The target is a deaminase from Enterobacteriaceae, or possibly one domain of it: MTESELIYYMEESYNQLCKSTTKIKVGAIIVLNNSIISYGFRDKGIHAERMAIENAKKNGLKLDEAVLFTTLEPCIEMSDTQKKQCCADLIIESGIKKVYIGSYDNNVTVNRKGWKRLKDKGITIKDYKPNIREKIKKRECCI

The starting design is a 74-residue minibinder: QTIREAVREARRPDEASLRRVQLAMFNQLAASEDLGERARVRQALRDLDELMLRVNRGGRVSFRELRRAARDVM

Predicted structure:
Amino acid sequence: MTESELIYYMEESYNQLCKSTTKIKVGAIIVLNNSIISYGFRDKGIHAERMAIENAKKNGLKLDEAVLFTTLEPCIEMSDTQKKQCCADLIIESGIKKVYIGSYDNNVTVNRKGWKRLKDKGITIKDYKPNIREKIKKRECCI
Amino acid sequence: QTIREAVREARRPDEASLRRVQLAMFNQLAASEDLGERARVRQALRDLDELMLRVNRGGRVSFRELRRAARDVM
């Protein structure tokens, strides 16, 4: 994937962030075979990564060669009462092996926990370009 | 390779020829500083993504559909 391709996909995930209806805005896309196969944004208690993965699964595509772009580190928390897996474990179960992350939690006690869970499962993790990370941080703070 | 040249070579669009059109669009996007041109190329890339997704699912893409996706950037 060339630098121009990476920037395009990072910006498209940011365009999804702009659709978020929640206070903390998050966008995600899934790329497979050189095309965006799915989009997601955080909306009404639905995480961007979950929306994107569930939409991709509807199409019956295998995701083991797919790349996830997400503007925020996937969560590791799961509700005991809902039995819904956290987004980090959802990514692992989906078969996705490469993830680009645009921002991390500011709280140092939870910072990098999603990153570490993914990394421990052999998932390749890369950061967004610095200027795009700054754009994401400004958007998260401007409400 | 220019977008026009790549489209001309994709008269029977398939995965490989659509990828060459896509790469030409990325090259033009990387070379452009004009906001209007950049916006048109990004929209063409989104339209091309939909065509490429159809091919990835075993569907077909016509040359007319490809020309329509690239119309504003040729």

The site on the target combines a helical face, running from Ser4 to Asn15, with a strand and loop region around Asn33 to Ile37. The binder meets it with its second and third helices. All structures here are models, and their effects on binding are computed rather than measured. Each step makes one replacement in the baseline, the best design so far.

## Step 1: Gln22

Does glutamate in place of the binder's Gln22 improve predicted binding? No, it is a large regression. Gln22, on helix 2, hydrogen-bonds to the backbone of the target's Asn34, whereas the variant cannot be placed reliably on the target. Glutamate lacks the amide's hydrogen-bond donor and brings negative charge near the target's Glu5, and either could be responsible. Gln22 stays.

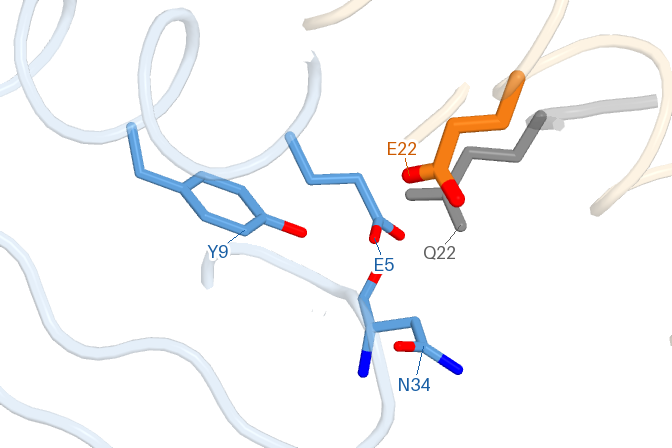
Glutamate in place of Gln22 near Glu5, Tyr9 and Asn34, with the old side chain gray, the new one orange and target residues blue. Throughout, dashed lines are the polar contacts of just the one model drawn; only those that persist from model to model count as bonds in the text.

## Step 2: Leu45

Would you expect arginine in place of Leu45 to improve, impair or maintain binding? It likely impairs it severely. Leucine, on helix 3, rests against the target's Tyr8; with arginine, no dependable binding arrangement emerges. A long, charged side chain probably fits this spot poorly, and leucine remains.

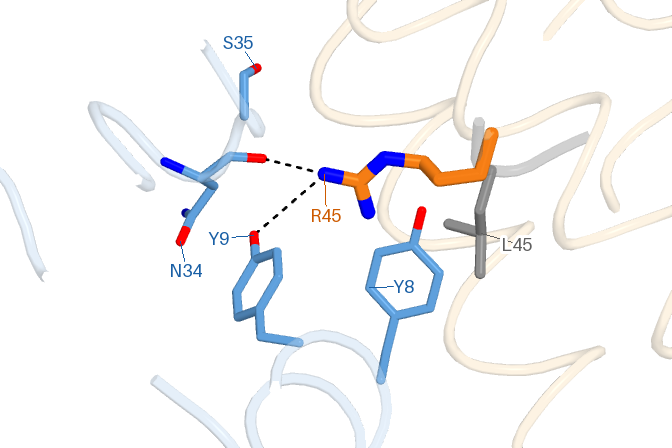
Arginine in place of Leu45, near the target's Tyr8, Tyr9, Asn34 and Ser35.

## Step 3: Phe26

Is predicted binding diminished with methionine in place of Phe26? No, it is enhanced. This helix 2 position keeps touching the target's Ser4, Glu5 and Tyr8 and now reaches Tyr9, while the binder's Leu23 settles against Glu5. A flexible side chain may fit this surface more easily at this stage. Met26 joins the baseline.

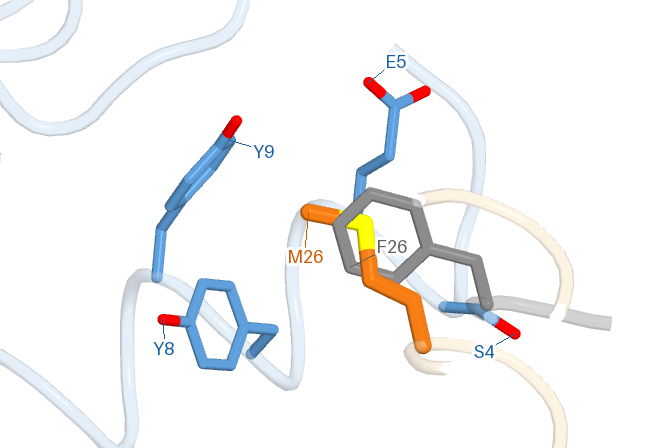
Methionine in place of Phe26, with the target's Ser4, Glu5, Tyr8 and Tyr9.

## Step 4: Leu29

Could you order the variant with phenylalanine in place of Leu29 without worrying about losing binding? By the prediction, yes: binding should improve. Leucine, on helix 2, touches the target's Tyr8, and the larger ring adds Glu11. The binder's Ala30 also meets Ile7, though its Arg42 loses a salt bridge to Glu11. Broader coverage of the target helix plausibly outweighs that loss. Phe29 is carried forward.

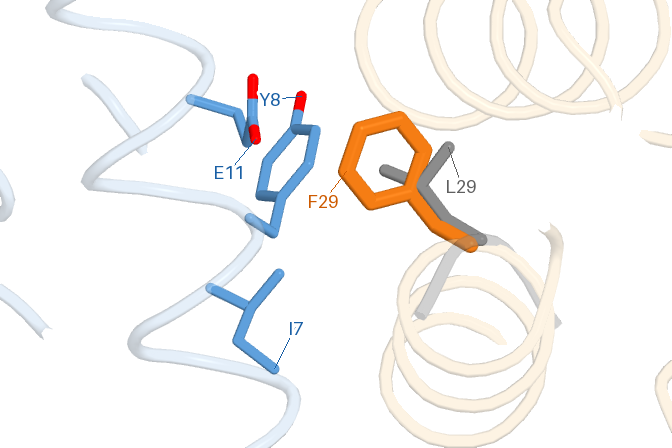
Phenylalanine in place of Leu29, with the target's Ile7, Tyr8 and Glu11.

## Step 5: Arg19

Does leucine in place of Arg19 reduce predicted binding? Yes, sharply. Arginine, on helix 2, forms a salt bridge with the target's Glu5 and lies against Asn34. Leucine keeps only the Asn34 contact. The binder's Met52 gains a contact with Asn34, but its Leu23 leaves Glu5. The missing charge pair is the likely cause, and Arg19 stays.

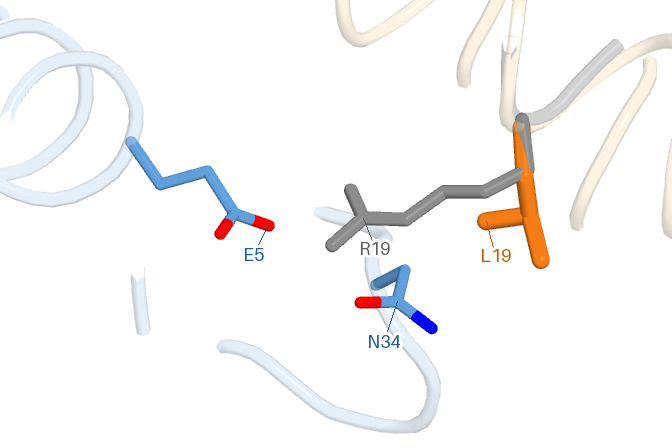
Leucine in place of Arg19, with the target's Glu5 and Asn34.

## Step 6: Leu23

Is asparagine in place of Leu23 a predicted improvement? No, it is a regression. Leucine, on helix 2, leans on the target's Glu5, which the polar asparagine only grazes. Even a charged residue has nonpolar carbons to pack against, and leucine seems to use them. The baseline keeps it.

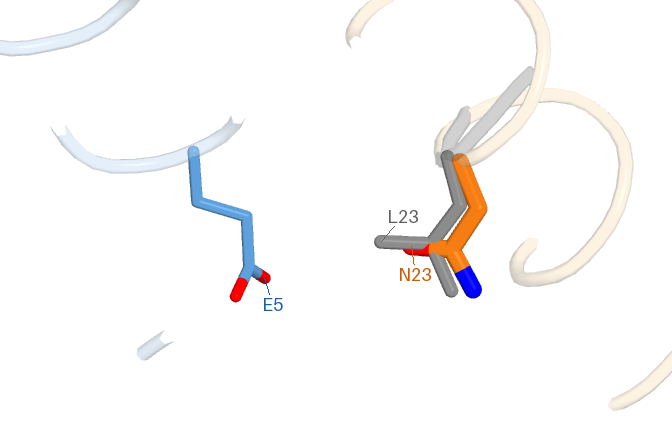
Asparagine in place of Leu23, beside the target's Glu5.

## Step 7: Leu53

Should alanine in place of Leu53 strengthen, weaken or maintain binding? It likely maintains it. Leucine, on helix 3, touches the target's Ser35, while alanine makes no consistent contact. That packing apparently contributes little here. With nothing gained, Leu53 remains.

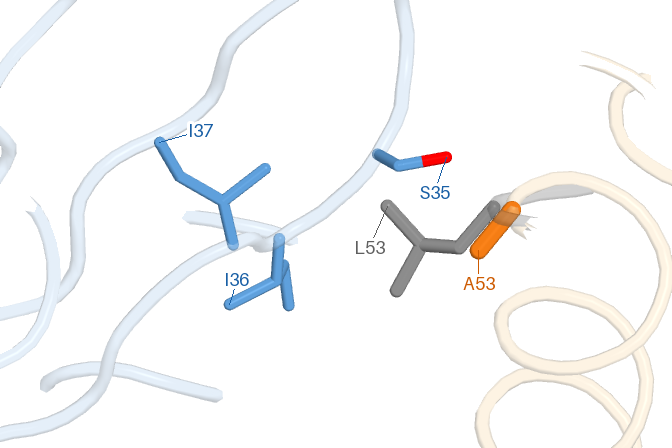
Alanine in place of Leu53, near the target's Ser35, Ile36 and Ile37.

## Step 8: Arg19

Is modelled binding diminished with isoleucine in place of Arg19? Yes, greatly. Like leucine, isoleucine touches the target's Asn34 but cannot form the salt bridge to Glu5. Two differently shaped hydrophobic residues fare alike, which strengthens the case that the charge matters. Arg19 is retained.

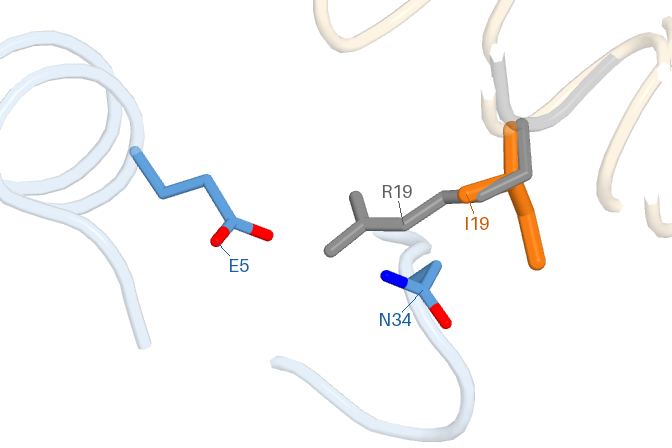
Isoleucine in place of Arg19, with the target's Glu5 and Asn34.

## Step 9: Asp49

Can you put asparagine in place of Asp49 and expect to keep binding? Yes, predicted binding improves. Aspartate, on helix 3, lies against the target's Ser35. Asparagine keeps that contact, adds Ile36 and hydrogen-bonds to the Ile36 backbone. The binder's Leu53 now reaches Ile37, and its Asn56 bonds to Ser35. A neutral amide can both donate and accept hydrogen bonds, which probably suits the strand's edge. Asn49 enters the baseline.

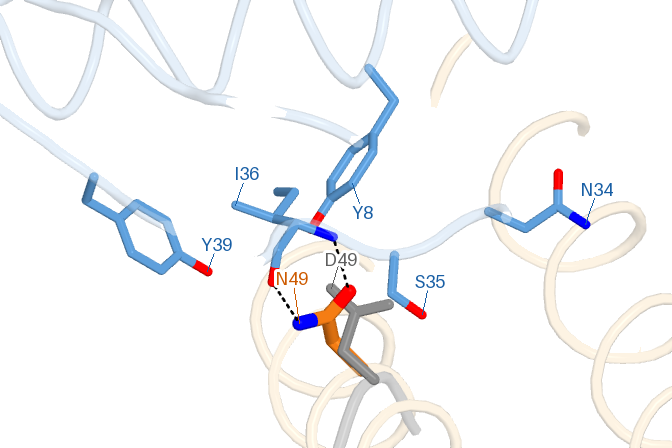
Asparagine in place of Asp49, with target residues including Ser35, Ile36 and Tyr39.

## Step 10: Asn27

Does aspartate in place of Asn27 reduce computed binding? No, binding holds. At this helix 2 position, both residues hydrogen-bond to the target's Ser4, whose hydroxyl can partner an amide or a carboxylate. The baseline is unchanged.

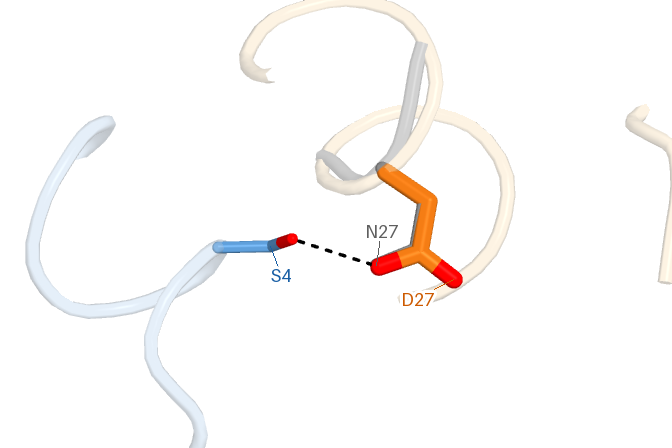
Aspartate in place of Asn27, beside the target's Ser4.

## Step 11: Asn56

Does glutamine in place of Asn56 represent an improvement? No, predicted binding is neither better nor worse. From helix 3, both amides hydrogen-bond to the target's Ser35 and the backbone of Asn33, so the extra length seems tolerated. The binder's Arg19 gains a hydrogen bond to Asn34, while its Leu53 loses Ile37. Asn56 stays.

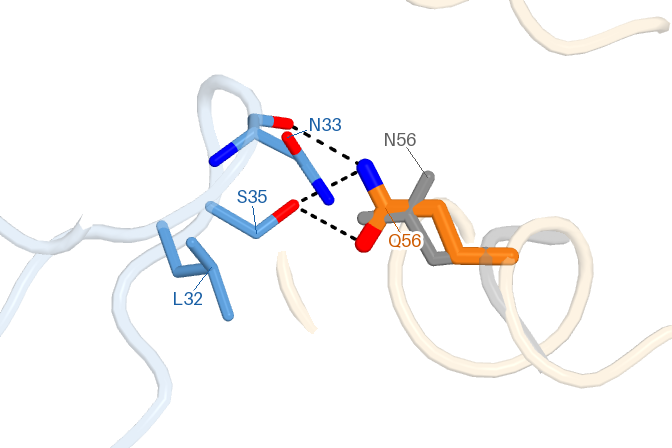
Glutamine in place of Asn56, with the target's Leu32, Asn33 and Ser35.

## Step 12: Leu45

Would phenylalanine in place of Leu45 improve, impair or maintain binding? It likely maintains it. The ring keeps the target's Tyr8 and adds Ile36. However, the binder's Met26 loses Tyr9, Phe29 loses Ile7, Arg42 shifts its packing from Glu12 to Asn15, and Arg38 approaches the target's similarly charged Lys135. Gains and losses may cancel, and leucine is kept.

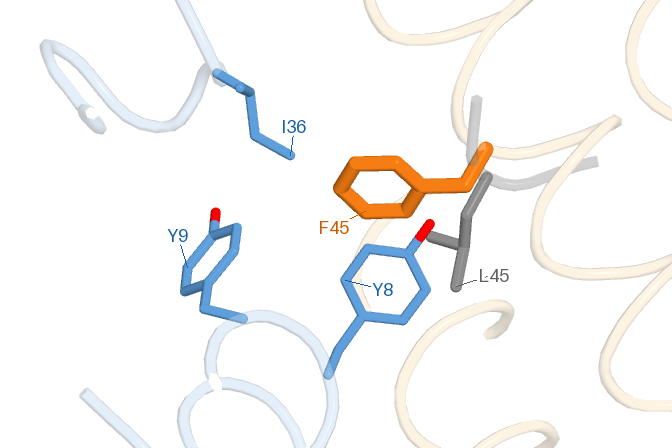
Phenylalanine in place of Leu45, with the target's Tyr8, Tyr9 and Ile36.

## Step 13: Arg46

Is predicted binding diminished with tyrosine in place of Arg46? No, it is about the same. Arginine, on helix 3, forms a salt bridge with the target's Glu12. Tyrosine offers a hydrogen bond and packing there instead, apparently an adequate exchange, although the binder's Phe29 loses Ile7 and Leu53 loses Ile37. Arg46 remains.

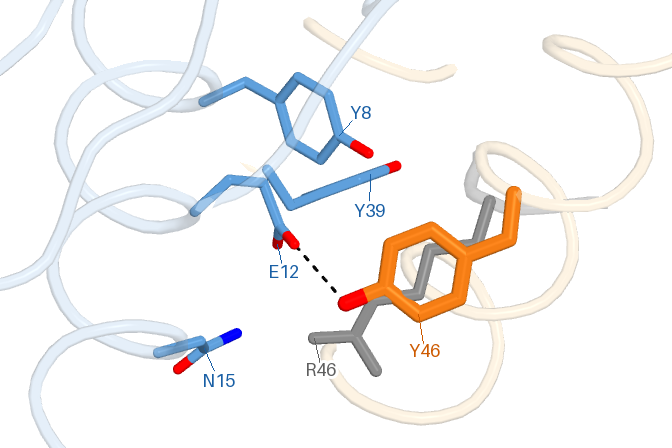
Tyrosine in place of Arg46, with the target's Tyr8, Glu12, Asn15 and Tyr39.

## Step 14: Met52

Could you order glutamine in place of Met52 without expecting a loss? Yes, modelled binding holds steady. Both residues merely brush the target's Asn34 and Ser35 from helix 3, so polarity probably matters little here. Met52 stays.

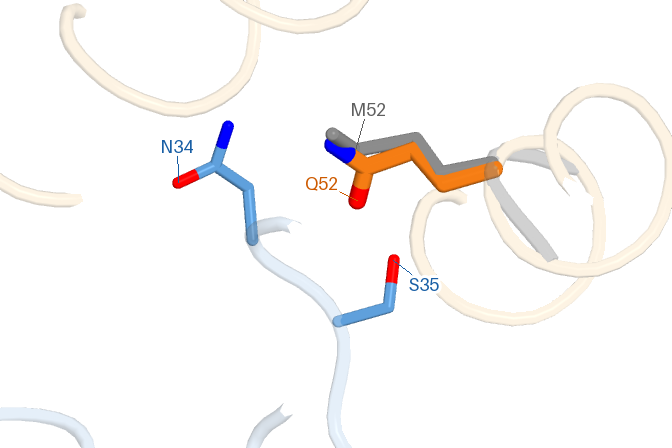
Glutamine in place of Met52, near the target's Asn34 and Ser35.

## Step 15: Asn27

Does glutamate in place of Asn27 reduce predicted binding? No, it stays level. Glutamate preserves the hydrogen bond to the target's Ser4 and also packs against it, while the binder's Arg19 gains a hydrogen bond to Asn34. These additions bring no clear benefit, and Asn27 is kept.

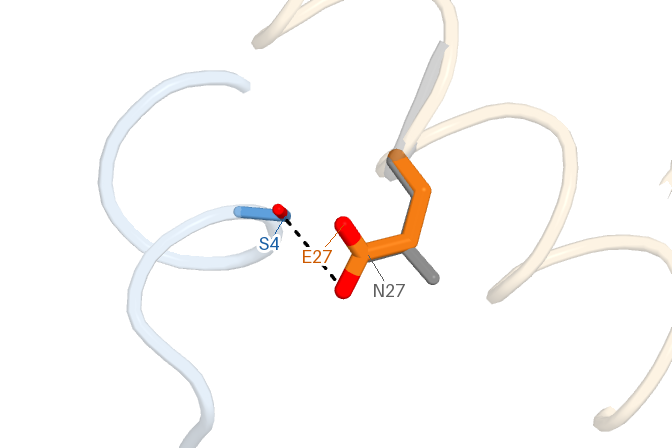
Glutamate in place of Asn27, beside the target's Ser4.

## Step 16: Met26

Is phenylalanine in place of Met26 a predicted improvement? No, it is neither better nor worse. Both now touch the target's Ser4, Glu5, Tyr8 and Tyr9. The binder's Arg42 regains its salt bridge to Glu11, while Leu23 loses Glu5 and Ala30 loses Ile7. Methionine's earlier advantage may depend on the surrounding residues, which have since changed, but the contacts do not settle this. Met26 stays.

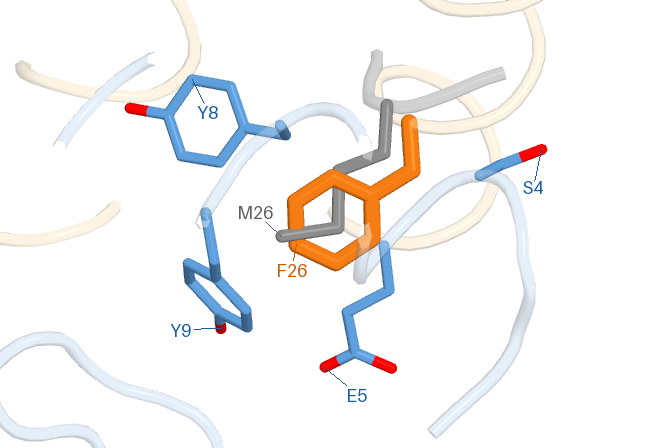
Phenylalanine in place of Met26, with the target's Ser4, Glu5, Tyr8 and Tyr9.

## Step 17: Leu45

Would you expect histidine in place of Leu45 to help, hurt or maintain binding? It likely maintains it. Histidine keeps the packing on the target's Tyr8 and adds a hydrogen bond to it. The binder's Arg42 gains Asn15, but Phe29 loses Ile7 and Leu53 loses Ile37, while Arg38 and Arg46 approach the target's positively charged Lys135 and Lys19, respectively. Some polarity thus seems acceptable here, so arginine's earlier loss may reflect its charge or length. Leu45 remains.

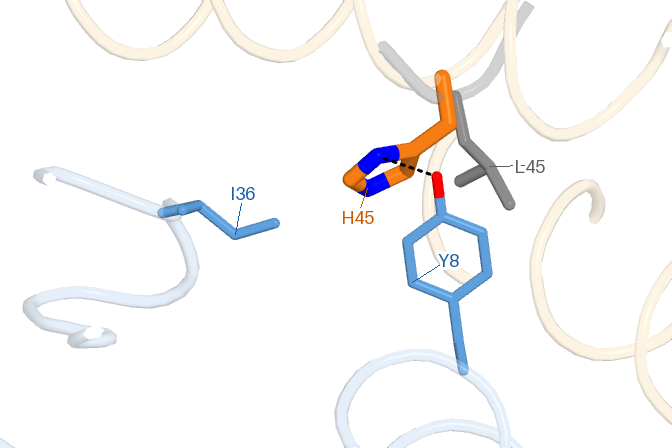
Histidine in place of Leu45, with the target's Tyr8 and Ile36.

## What the target wants

The best design carries Met26, Phe29 and Asn49. Its interface is modelled with confidence, and its predicted binding is far better than that of the start: QTIREAVREARRPDEASLRRVQLAMMNQFAASEDLGERARVRQALRDLNELMLRVNRGGRVSFRELRRAARDVM

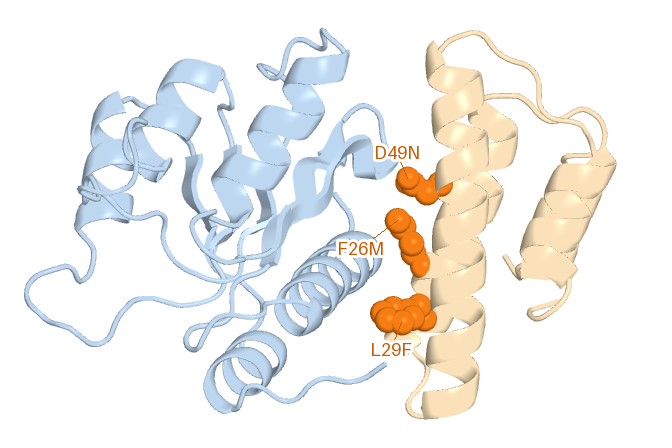
The final complex, with the target pale blue, the binder pale orange and the side chains that differ from the start as orange spheres.

Along the target's helix, the predictions favor arginine at binder position 19 to pair with Glu5, and nonpolar cover from Leu23, Met26 and Phe29, with phenylalanine also acceptable at 26 in the final setting. Position 45 needs to pack against Tyr8, which leucine, phenylalanine and histidine all do. The binder's Arg38, Arg42 and Arg46 meet the target's Glu11 and Glu12, though only Arg46 is tested, and tyrosine serves about as well.

Along the loop and strand, the predictions favor neutral amides that bond to the target's backbone: the binder's Gln22 to Asn34, Asn49 to Ile36, and asparagine or glutamine at 56 to Asn33. Positions 27, 52 and 53 tolerate the replacements tried. The choices to avoid, by these predictions, are acidic residues at 22 and 49, aliphatic residues at 19, asparagine at 23 and arginine at 45.